Target, a DUF4333 domain-containing protein from Actinomycetes: MSADSLEDQLADALEKDVGQRPDKVECSGDLEGEVGAEQRCSLTAGPDELGVDVTVTEVDGTDVDFDYVVDQMP

Starting antibody Fv, numbered sequentially along each chain (H: marks heavy-chain residues, L: light-chain residues, and no prefix the target's): VH: QVQLQESGGGLVQPRGSLKLSCAASGFSYGGLQANWVRQAPGKGLEWVARIYLTPDGGATYYADSVRDRFTISRDDSQSMLYLQMNNLKTEDTGIYYCVRYHKRIKHTYWGQGTTLTVSS VL: DIQLTQSPSSLAVSAGEKVTMNCKSSQNSRSLLLNKHPVAWYRQKPGQSPKLLIYWADERASGVPDRFTGSGSGTDFTLTISSVQAEDLAVYYCKQYNSMDTFGGGTKLEIK

All structures and binding effects here are computed predictions, not measurements.

## Variant 1

With H:Q33K, L:S31H and L:L34M, computed binding goes down. In the starting design, H:Gln33 hydrogen-bonds to the Asp71 backbone and rests against Met73, L:Ser31 grazes Gln72, and L:Leu34 meets the hydrophobic Leu50 and Val70. The variant cannot be placed reliably, so its contacts are unknown and no single substitution can be blamed.

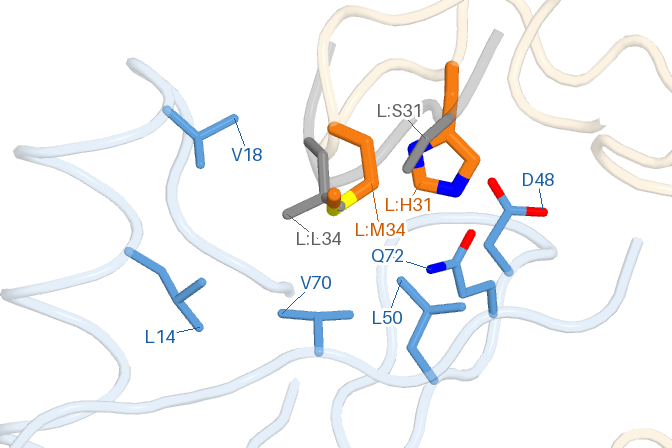
L:L34M and L:S31H near Leu50, Val70 and Gln72, with old side chains gray, new ones orange and target residues blue. The close-ups each come from a single predicted structure, whose polar contacts are dashed; the text counts only contacts that most of the models share.

## Variant 2

H:G31S, H:K103R and L:Y97K bring a predicted loss. H:Gly31 has no lasting contact, but H:Lys103 in CDR-H3 bonds to the Tyr68 backbone and touches Val69, while L:Tyr97 in CDR-L3 covers the target's tail, Gln72 to Pro74. A charge may suit that largely nonpolar tail poorly, though no dependable pose is available to confirm this.

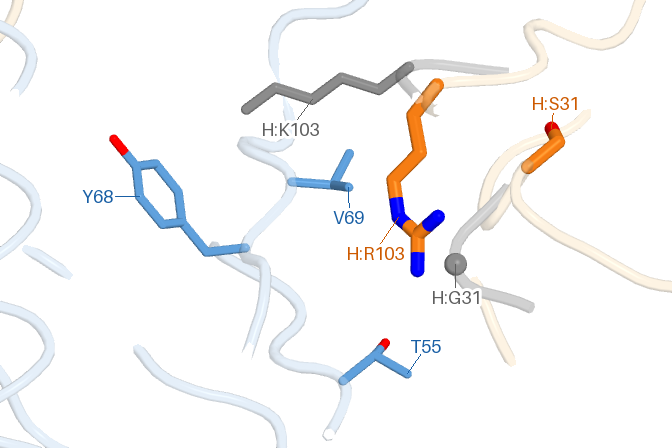
H:K103R and H:G31S laid onto the earlier pose, with Thr55, Tyr68 and Val69.

## Variant 3

Combining H:G31N, L:L33W and L:Y55D is expected to hurt. L:Leu33 in CDR-L1 sits in a hydrophobic patch formed by Pro22, Leu43, Ala45 and Leu50, and framework L:Tyr55 lies against Pro74. Tryptophan may be too bulky for the patch, or aspartate too polar beside proline; the pose is too uncertain to tell.

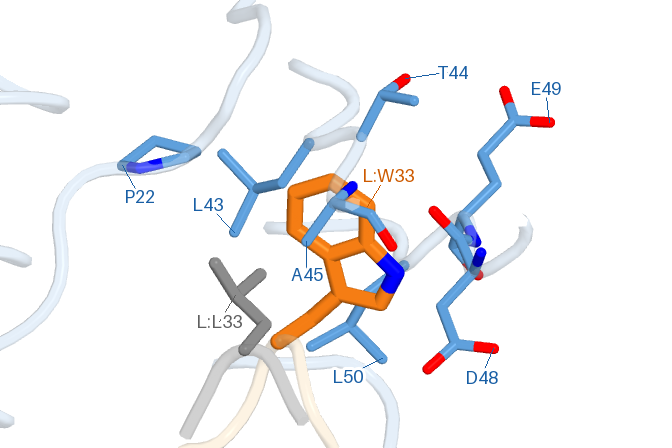
L:L33W laid onto the earlier pose, among Pro22, Leu43, Ala45 and Leu50.

## Variant 4

Predicted binding is weaker with H:P55G, L:L33R and L:P38S. H:Pro55 in CDR-H2 touches Glu38, and L:Pro38 brushes Gln72. Again no trustworthy complex emerges. Removing the prolines could loosen their loops, and arginine would bring a charge into the hydrophobic patch. The starting design remains the running best.

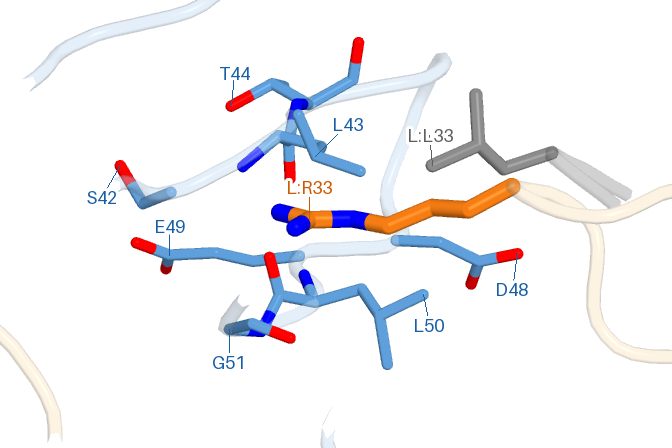
L:L33R laid onto the earlier pose, near Leu43, Asp48 and Leu50.

## Variant 5

H:P55L, H:G58Y and L:S31I give a predicted gain, and all are carried forward. The pose shifts: where H:Pro55 met Glu38, leucine spreads across the strand surface at Glu26, Arg40, Cys41 and Ser42 and reaches Ser28. L:Ile31 settles against Leu50, which L:Leu33 leaves, while H:Tyr58 makes no lasting contact.

Hydrogen bonds also form from the H:Leu53 backbone to Arg40, from H:Arg104 to Thr55, and from the L:Leu33 backbone to Gln20. Either the added packing or the shift could account for the gain.

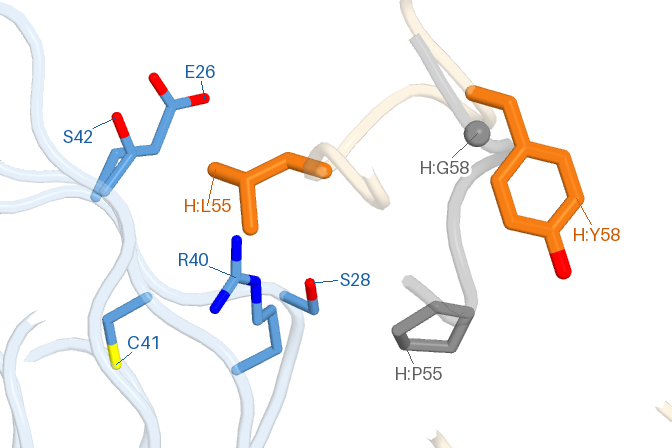
H:P55L and H:G58Y with Glu26, Ser28, Arg40, Cys41 and Ser42, the old binder laid onto the new pose.

## Variant 6

H:L55N, H:T108M and L:W56L leave predicted binding essentially unchanged, and the running best stands. Asparagine only skims the surface H:Leu55 covered, and L:Leu56 keeps touching Gln72 but lacks tryptophan's hydrogen bond. Meanwhile H:Met108 presses closer to Pro74 than threonine did, and H:Arg104 gains a salt bridge to Asp67. These effects may cancel.

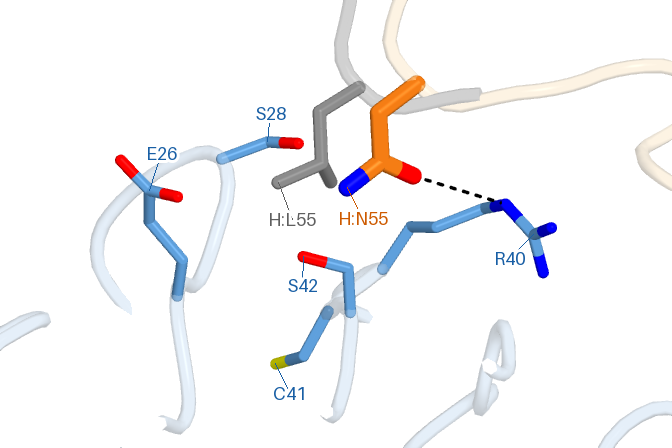
H:L55N beside Glu26, Ser28, Arg40, Cys41 and Ser42.

## Variant 7

Computed binding holds about level with H:L32Y, H:Q33E and H:Y52D, which are not kept. H:Tyr32 gives up leucine's contact with Arg40, while H:Glu33 touches Met73 as glutamine did. H:Asp52 trades faint contacts with Arg40 and Asp71 for a faint one with Met73. These positions appear tolerant in this pose.

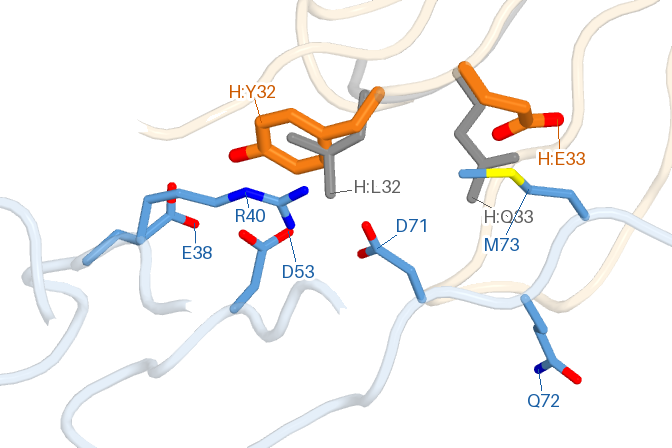
H:Q33E and H:L32Y near Arg40, Asp71 and Met73.

## Variant 8

L:L33V, L:A40W and L:Y97D cause a large predicted loss. In the running best, L:Leu33 contacts Gln20, Pro22 and Ala45, L:Ala40 fits against Pro74, and L:Tyr97 covers Met73 and Pro74. The variant has no reliable pose. Shorter reach into the patch, crowding at Pro74 and a charge beside Met73 are all plausible causes.

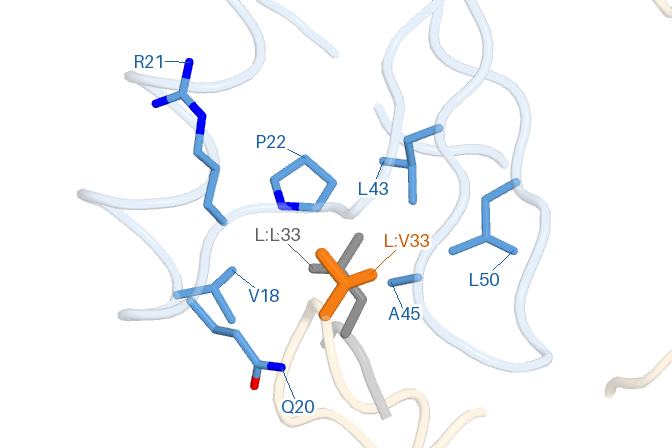
L:L33V near Gln20, Pro22, Leu43 and Ala45.

## Variant 9

Predicted binding is reduced by H:L53F, H:L55P and L:Y97F. H:Phe53 leans on Arg40 but loses the backbone hydrogen bond to it, and H:Pro55 keeps Ser28, Cys41 and Ser42 while missing Glu26 and Arg40. L:Phe97 retains tyrosine's contacts, although L:Lys95 loses its bond to the Met73 backbone. A poorer CDR-H2 fit is one likely contributor.

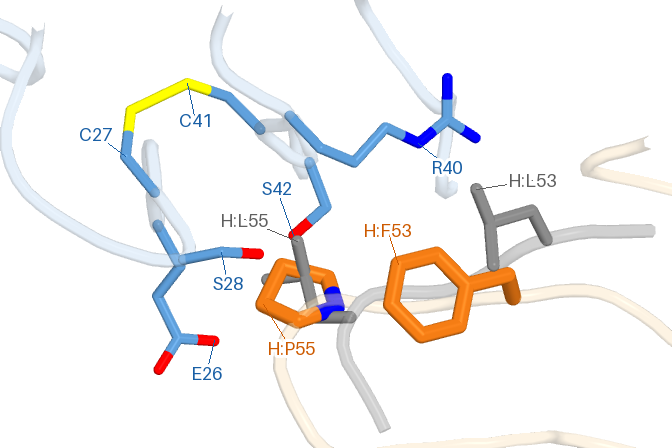
H:L55P and H:L53F against Glu26, Ser28, Arg40, Cys41 and Ser42.

## Variant 10

With L:L33F alone, computed binding goes up, and this becomes the running best. Phenylalanine keeps leucine's contacts with Gln20, Pro22 and Ala45, and adds Leu43, Asp48 and the helix residues Leu14 and Val18. Its backbone now bonds to Asp48 instead of Gln20, and L:Leu32 also lets go of Gln20. The ring appears to fill the hydrophobic pocket between helix and strands more completely.

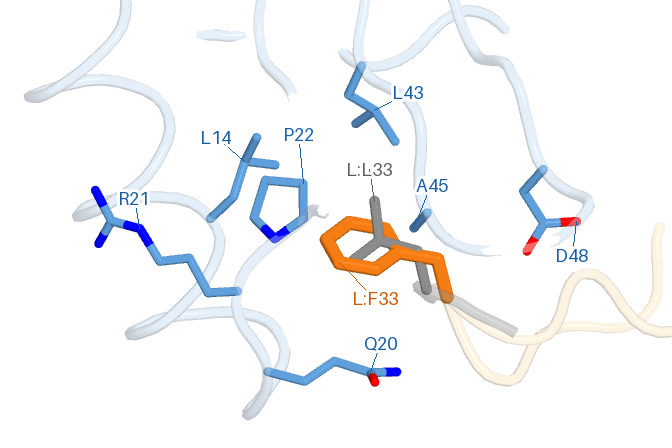
L:L33F among Leu14, Gln20, Pro22, Leu43, Ala45 and Asp48.

## Variant 11

The single substitution L:Y55L is expected to hurt. Leucine still touches Pro74, but a flat aromatic ring may be the better partner for proline. Farther away, H:Leu32 loses Asp53 and H:Leu55 loses Cys41, while H:Asn35 gains Met73, suggesting that this framework position influences how the whole Fv sits.

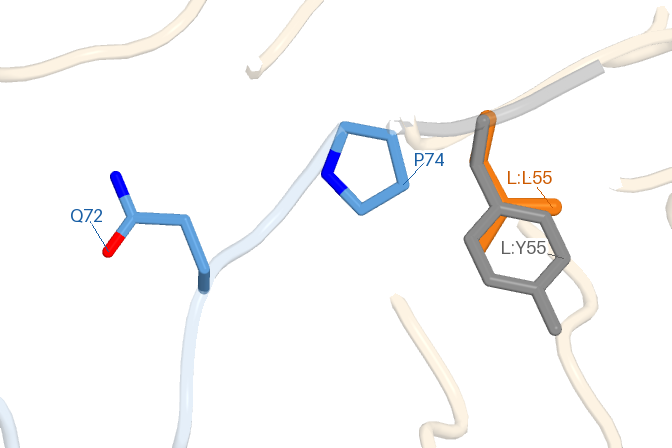
L:Y55L beside Gln72 and Pro74.

## Variant 12

H:Y52K, H:K103T and L:I31L make predicted binding weaker. H:Lys52 loses tyrosine's faint contact with Arg40. H:Thr103 still touches Val69 and Asp71 but gives up Asp53 and the salt bridge to Asp71, while removing lysine's like charge near Arg40. L:Leu31 only brushes Leu50, where isoleucine sat firmly, and neighboring CDR-L1 contacts with Pro47 and Asp48 fall away. The lost pairing and packing may outweigh any relief of repulsion.

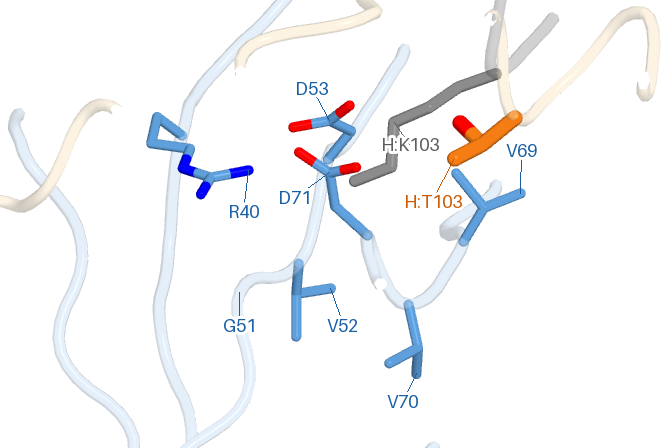
H:K103T near Arg40, Asp53, Val69 and Asp71.

## Variant 13

A large predicted gain follows H:L32Q, L:L32I and L:Y97V, and all are kept. H:Gln32 drops leucine's contact with Asp53, and L:Ile32 leaves Pro47 but preserves the backbone bond to Asp48. L:Val97 touches only Met73, where tyrosine spanned Gln72 to Pro74.

The substituted residues thus lose contacts, which does not explain the gain. The smaller valine may let the tail reseat: L:Ile31 and L:Pro38 now reach Met73 and H:Thr108 meets Pro74, although H:Gln33 and L:Lys95 lose some packing there. Its role is not isolated.

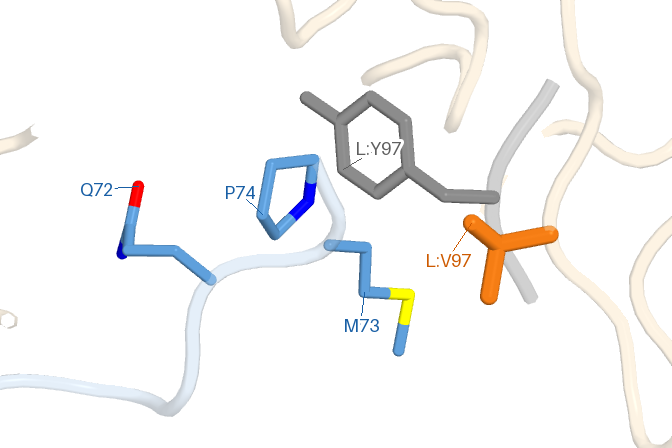
L:Y97V beside Gln72, Met73 and Pro74.

## Variant 14

Computed binding goes down sharply with H:L53D, L:P38F and L:W56Y. L:Phe38 adds Leu50 and Gln72 to proline's Met73 contact. L:Tyr56 bonds to the Asp71 backbone instead of Gln72 and loses Met73. H:Asp53 gives up the backbone bond to Arg40, and H:Leu55 comes away from Glu26, Cys41 and Ser42. A new salt bridge between H:Asp56 and Arg40 apparently cannot offset these disruptions.

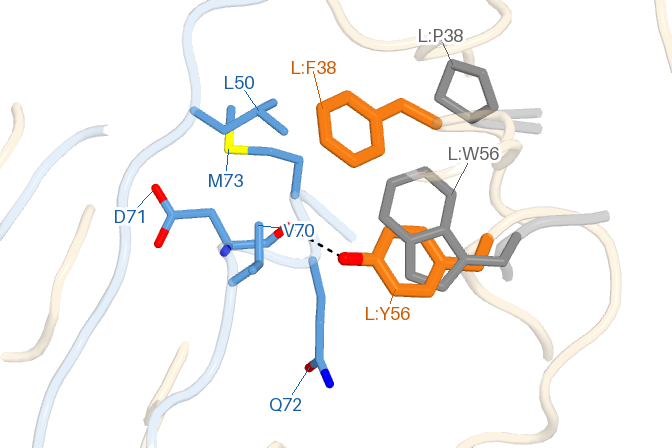
L:W56Y and L:P38F near Leu50, Asp71, Gln72 and Met73.

## Variant 15

H:Y101W, L:F33V and L:L34T greatly reduce predicted binding. H:Trp101 keeps tyrosine's contacts with Gln72 and Pro74, and L:Thr34 touches Val70 in place of Leu50. L:Val33 reaches only Leu43, Ala45 and Leu50, losing the helix and the Asp48 bond. The underfilled pocket is a likely cause, though H:Arg104 also loses its salt bridge to Glu38.

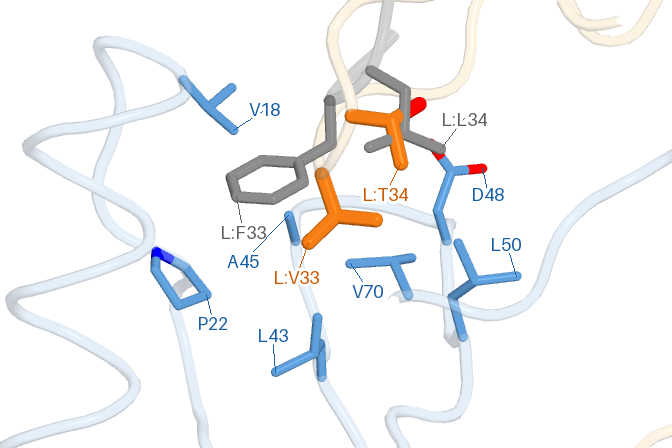
L:F33V and L:L34T among Val18, Pro22, Leu43, Ala45, Leu50 and Val70.

## Variant 16

Predicted binding is much weaker with H:Y101I, H:T108S and L:I31V. H:Ile101 keeps Pro74 but not Gln72, H:Ser108 no longer holds Pro74, and L:Val31 keeps Leu50 while trading Asp48 and Met73 for Gln72. Each side chain is smaller, so together they probably loosen the enclosure around the tail. The H:Arg104 salt bridge to Glu38 also disappears.

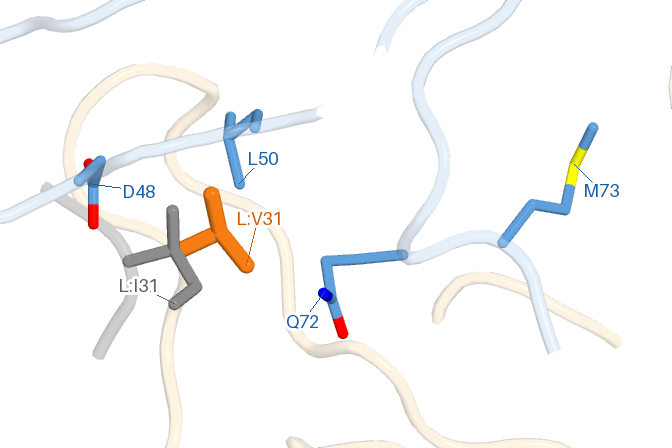
L:I31V near Asp48, Leu50, Gln72 and Met73.

## Variant 17

On its own, H:Y101R yields a predicted loss. Arginine leaves Gln72 and Pro74 to lie along Val69, Asp71 and Met73, bonding to the backbone of Val70, Asp71 and Met73. However, H:Lys103 and H:Arg104 lose their salt bridges to Asp53 and Glu38, and H:Thr108 leaves Pro74. The new hydrogen bonds seem not to repay the disturbance to the rest of CDR-H3.

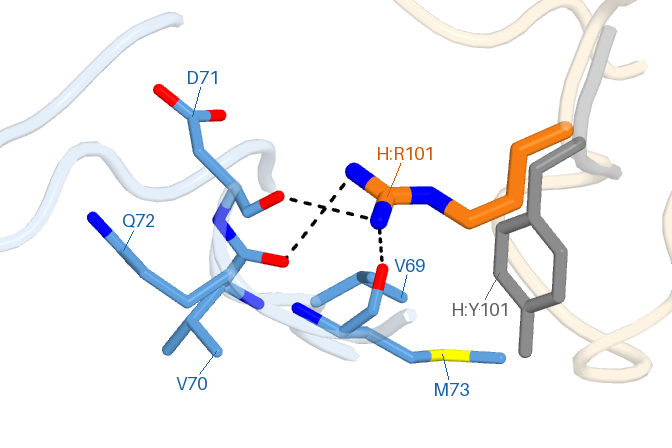
H:Y101R along Val69 to Met73, the old binder laid onto the new pose.

## Variant 18

With L:F33L, L:V97Y and L:S99N, computed binding falls steeply. L:Leu33 loses Leu14, Val18 and Asp48, and its backbone bond returns to Gln20. L:Tyr97 regains Pro74, but H:Thr108 loses it, and L:Ile31 and L:Pro38 leave Met73. Position L:99 makes no steady contact either way. This reverses the earlier changes at pocket and tail, consistent with both mattering.

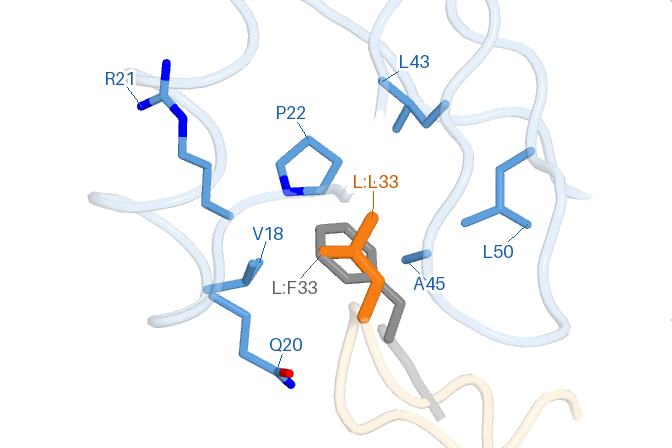
L:F33L among Val18, Gln20, Pro22, Leu43 and Ala45.

## The final design

Variant 13 is the overall best, with a confidently modelled interface and much stronger predicted binding than the start. It carries H:L32Q, H:P55L, H:G58Y, L:S31I, L:L32I, L:L33F and L:Y97V.

Final sequence: VH: QVQLQESGGGLVQPRGSLKLSCAASGFSYGGQQANWVRQAPGKGLEWVARIYLTLDGYATYYADSVRDRFTISRDDSQSMLYLQMNNLKTEDTGIYYCVRYHKRIKHTYWGQGTTLTVSS VL: DIQLTQSPSSLAVSAGEKVTMNCKSSQNSRIIFLNKHPVAWYRQKPGQSPKLLIYWADERASGVPDRFTGSGSGTDFTLTISSVQAEDLAVYYCKQVNSMDTFGGGTKLEIK

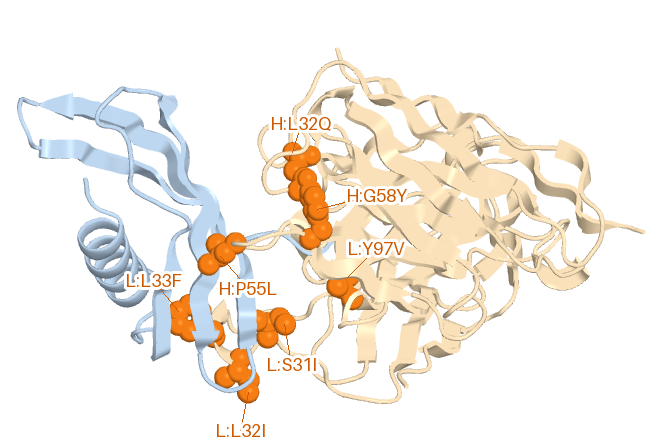
The whole final complex, with the target pale blue, the binder pale orange and side chains that differ from the start as orange spheres.

## What this target wants

The predictions favor a well-filled hydrophobic pocket at Leu14, Val18, Pro22, Leu43 and Ala45. Phenylalanine at L:33 is the only individually demonstrated improvement, and it comes with CDR-L1 backbone bonds to Asp48. Variants with valine, tryptophan or arginine there, or a return to leucine, all lose predicted binding, though always alongside other substitutions.

They also favor a close, mostly nonpolar enclosure for Gln72, Met73 and Pro74. Tyrosines at L:55 and H:101 each outperform the replacement tried alone. L:Ile31, L:Pro38, L:Trp56, H:Thr108 and a compact L:Val97 complete the fit, while L:Tyr42 and L:Lys95 bond to the Pro74 backbone. Pro74 ends the modelled chain, so these contacts could differ if the full protein continues beyond it.

On the strand face, the favored arrangement has H:Leu55 over Glu26 and Arg40 to Ser42, the H:Leu53 backbone bonded to Arg40, and positive H:Lys103 and H:Arg104 paired with Asp53 and Glu38. Asparagine at H:55 appears tolerable in one combination.

The predictions argue against charges at L:33 or L:97, shrinking several side chains around the tail at once, and adding local contacts at the expense of the CDR-H2 fit or the CDR-H3 salt bridges.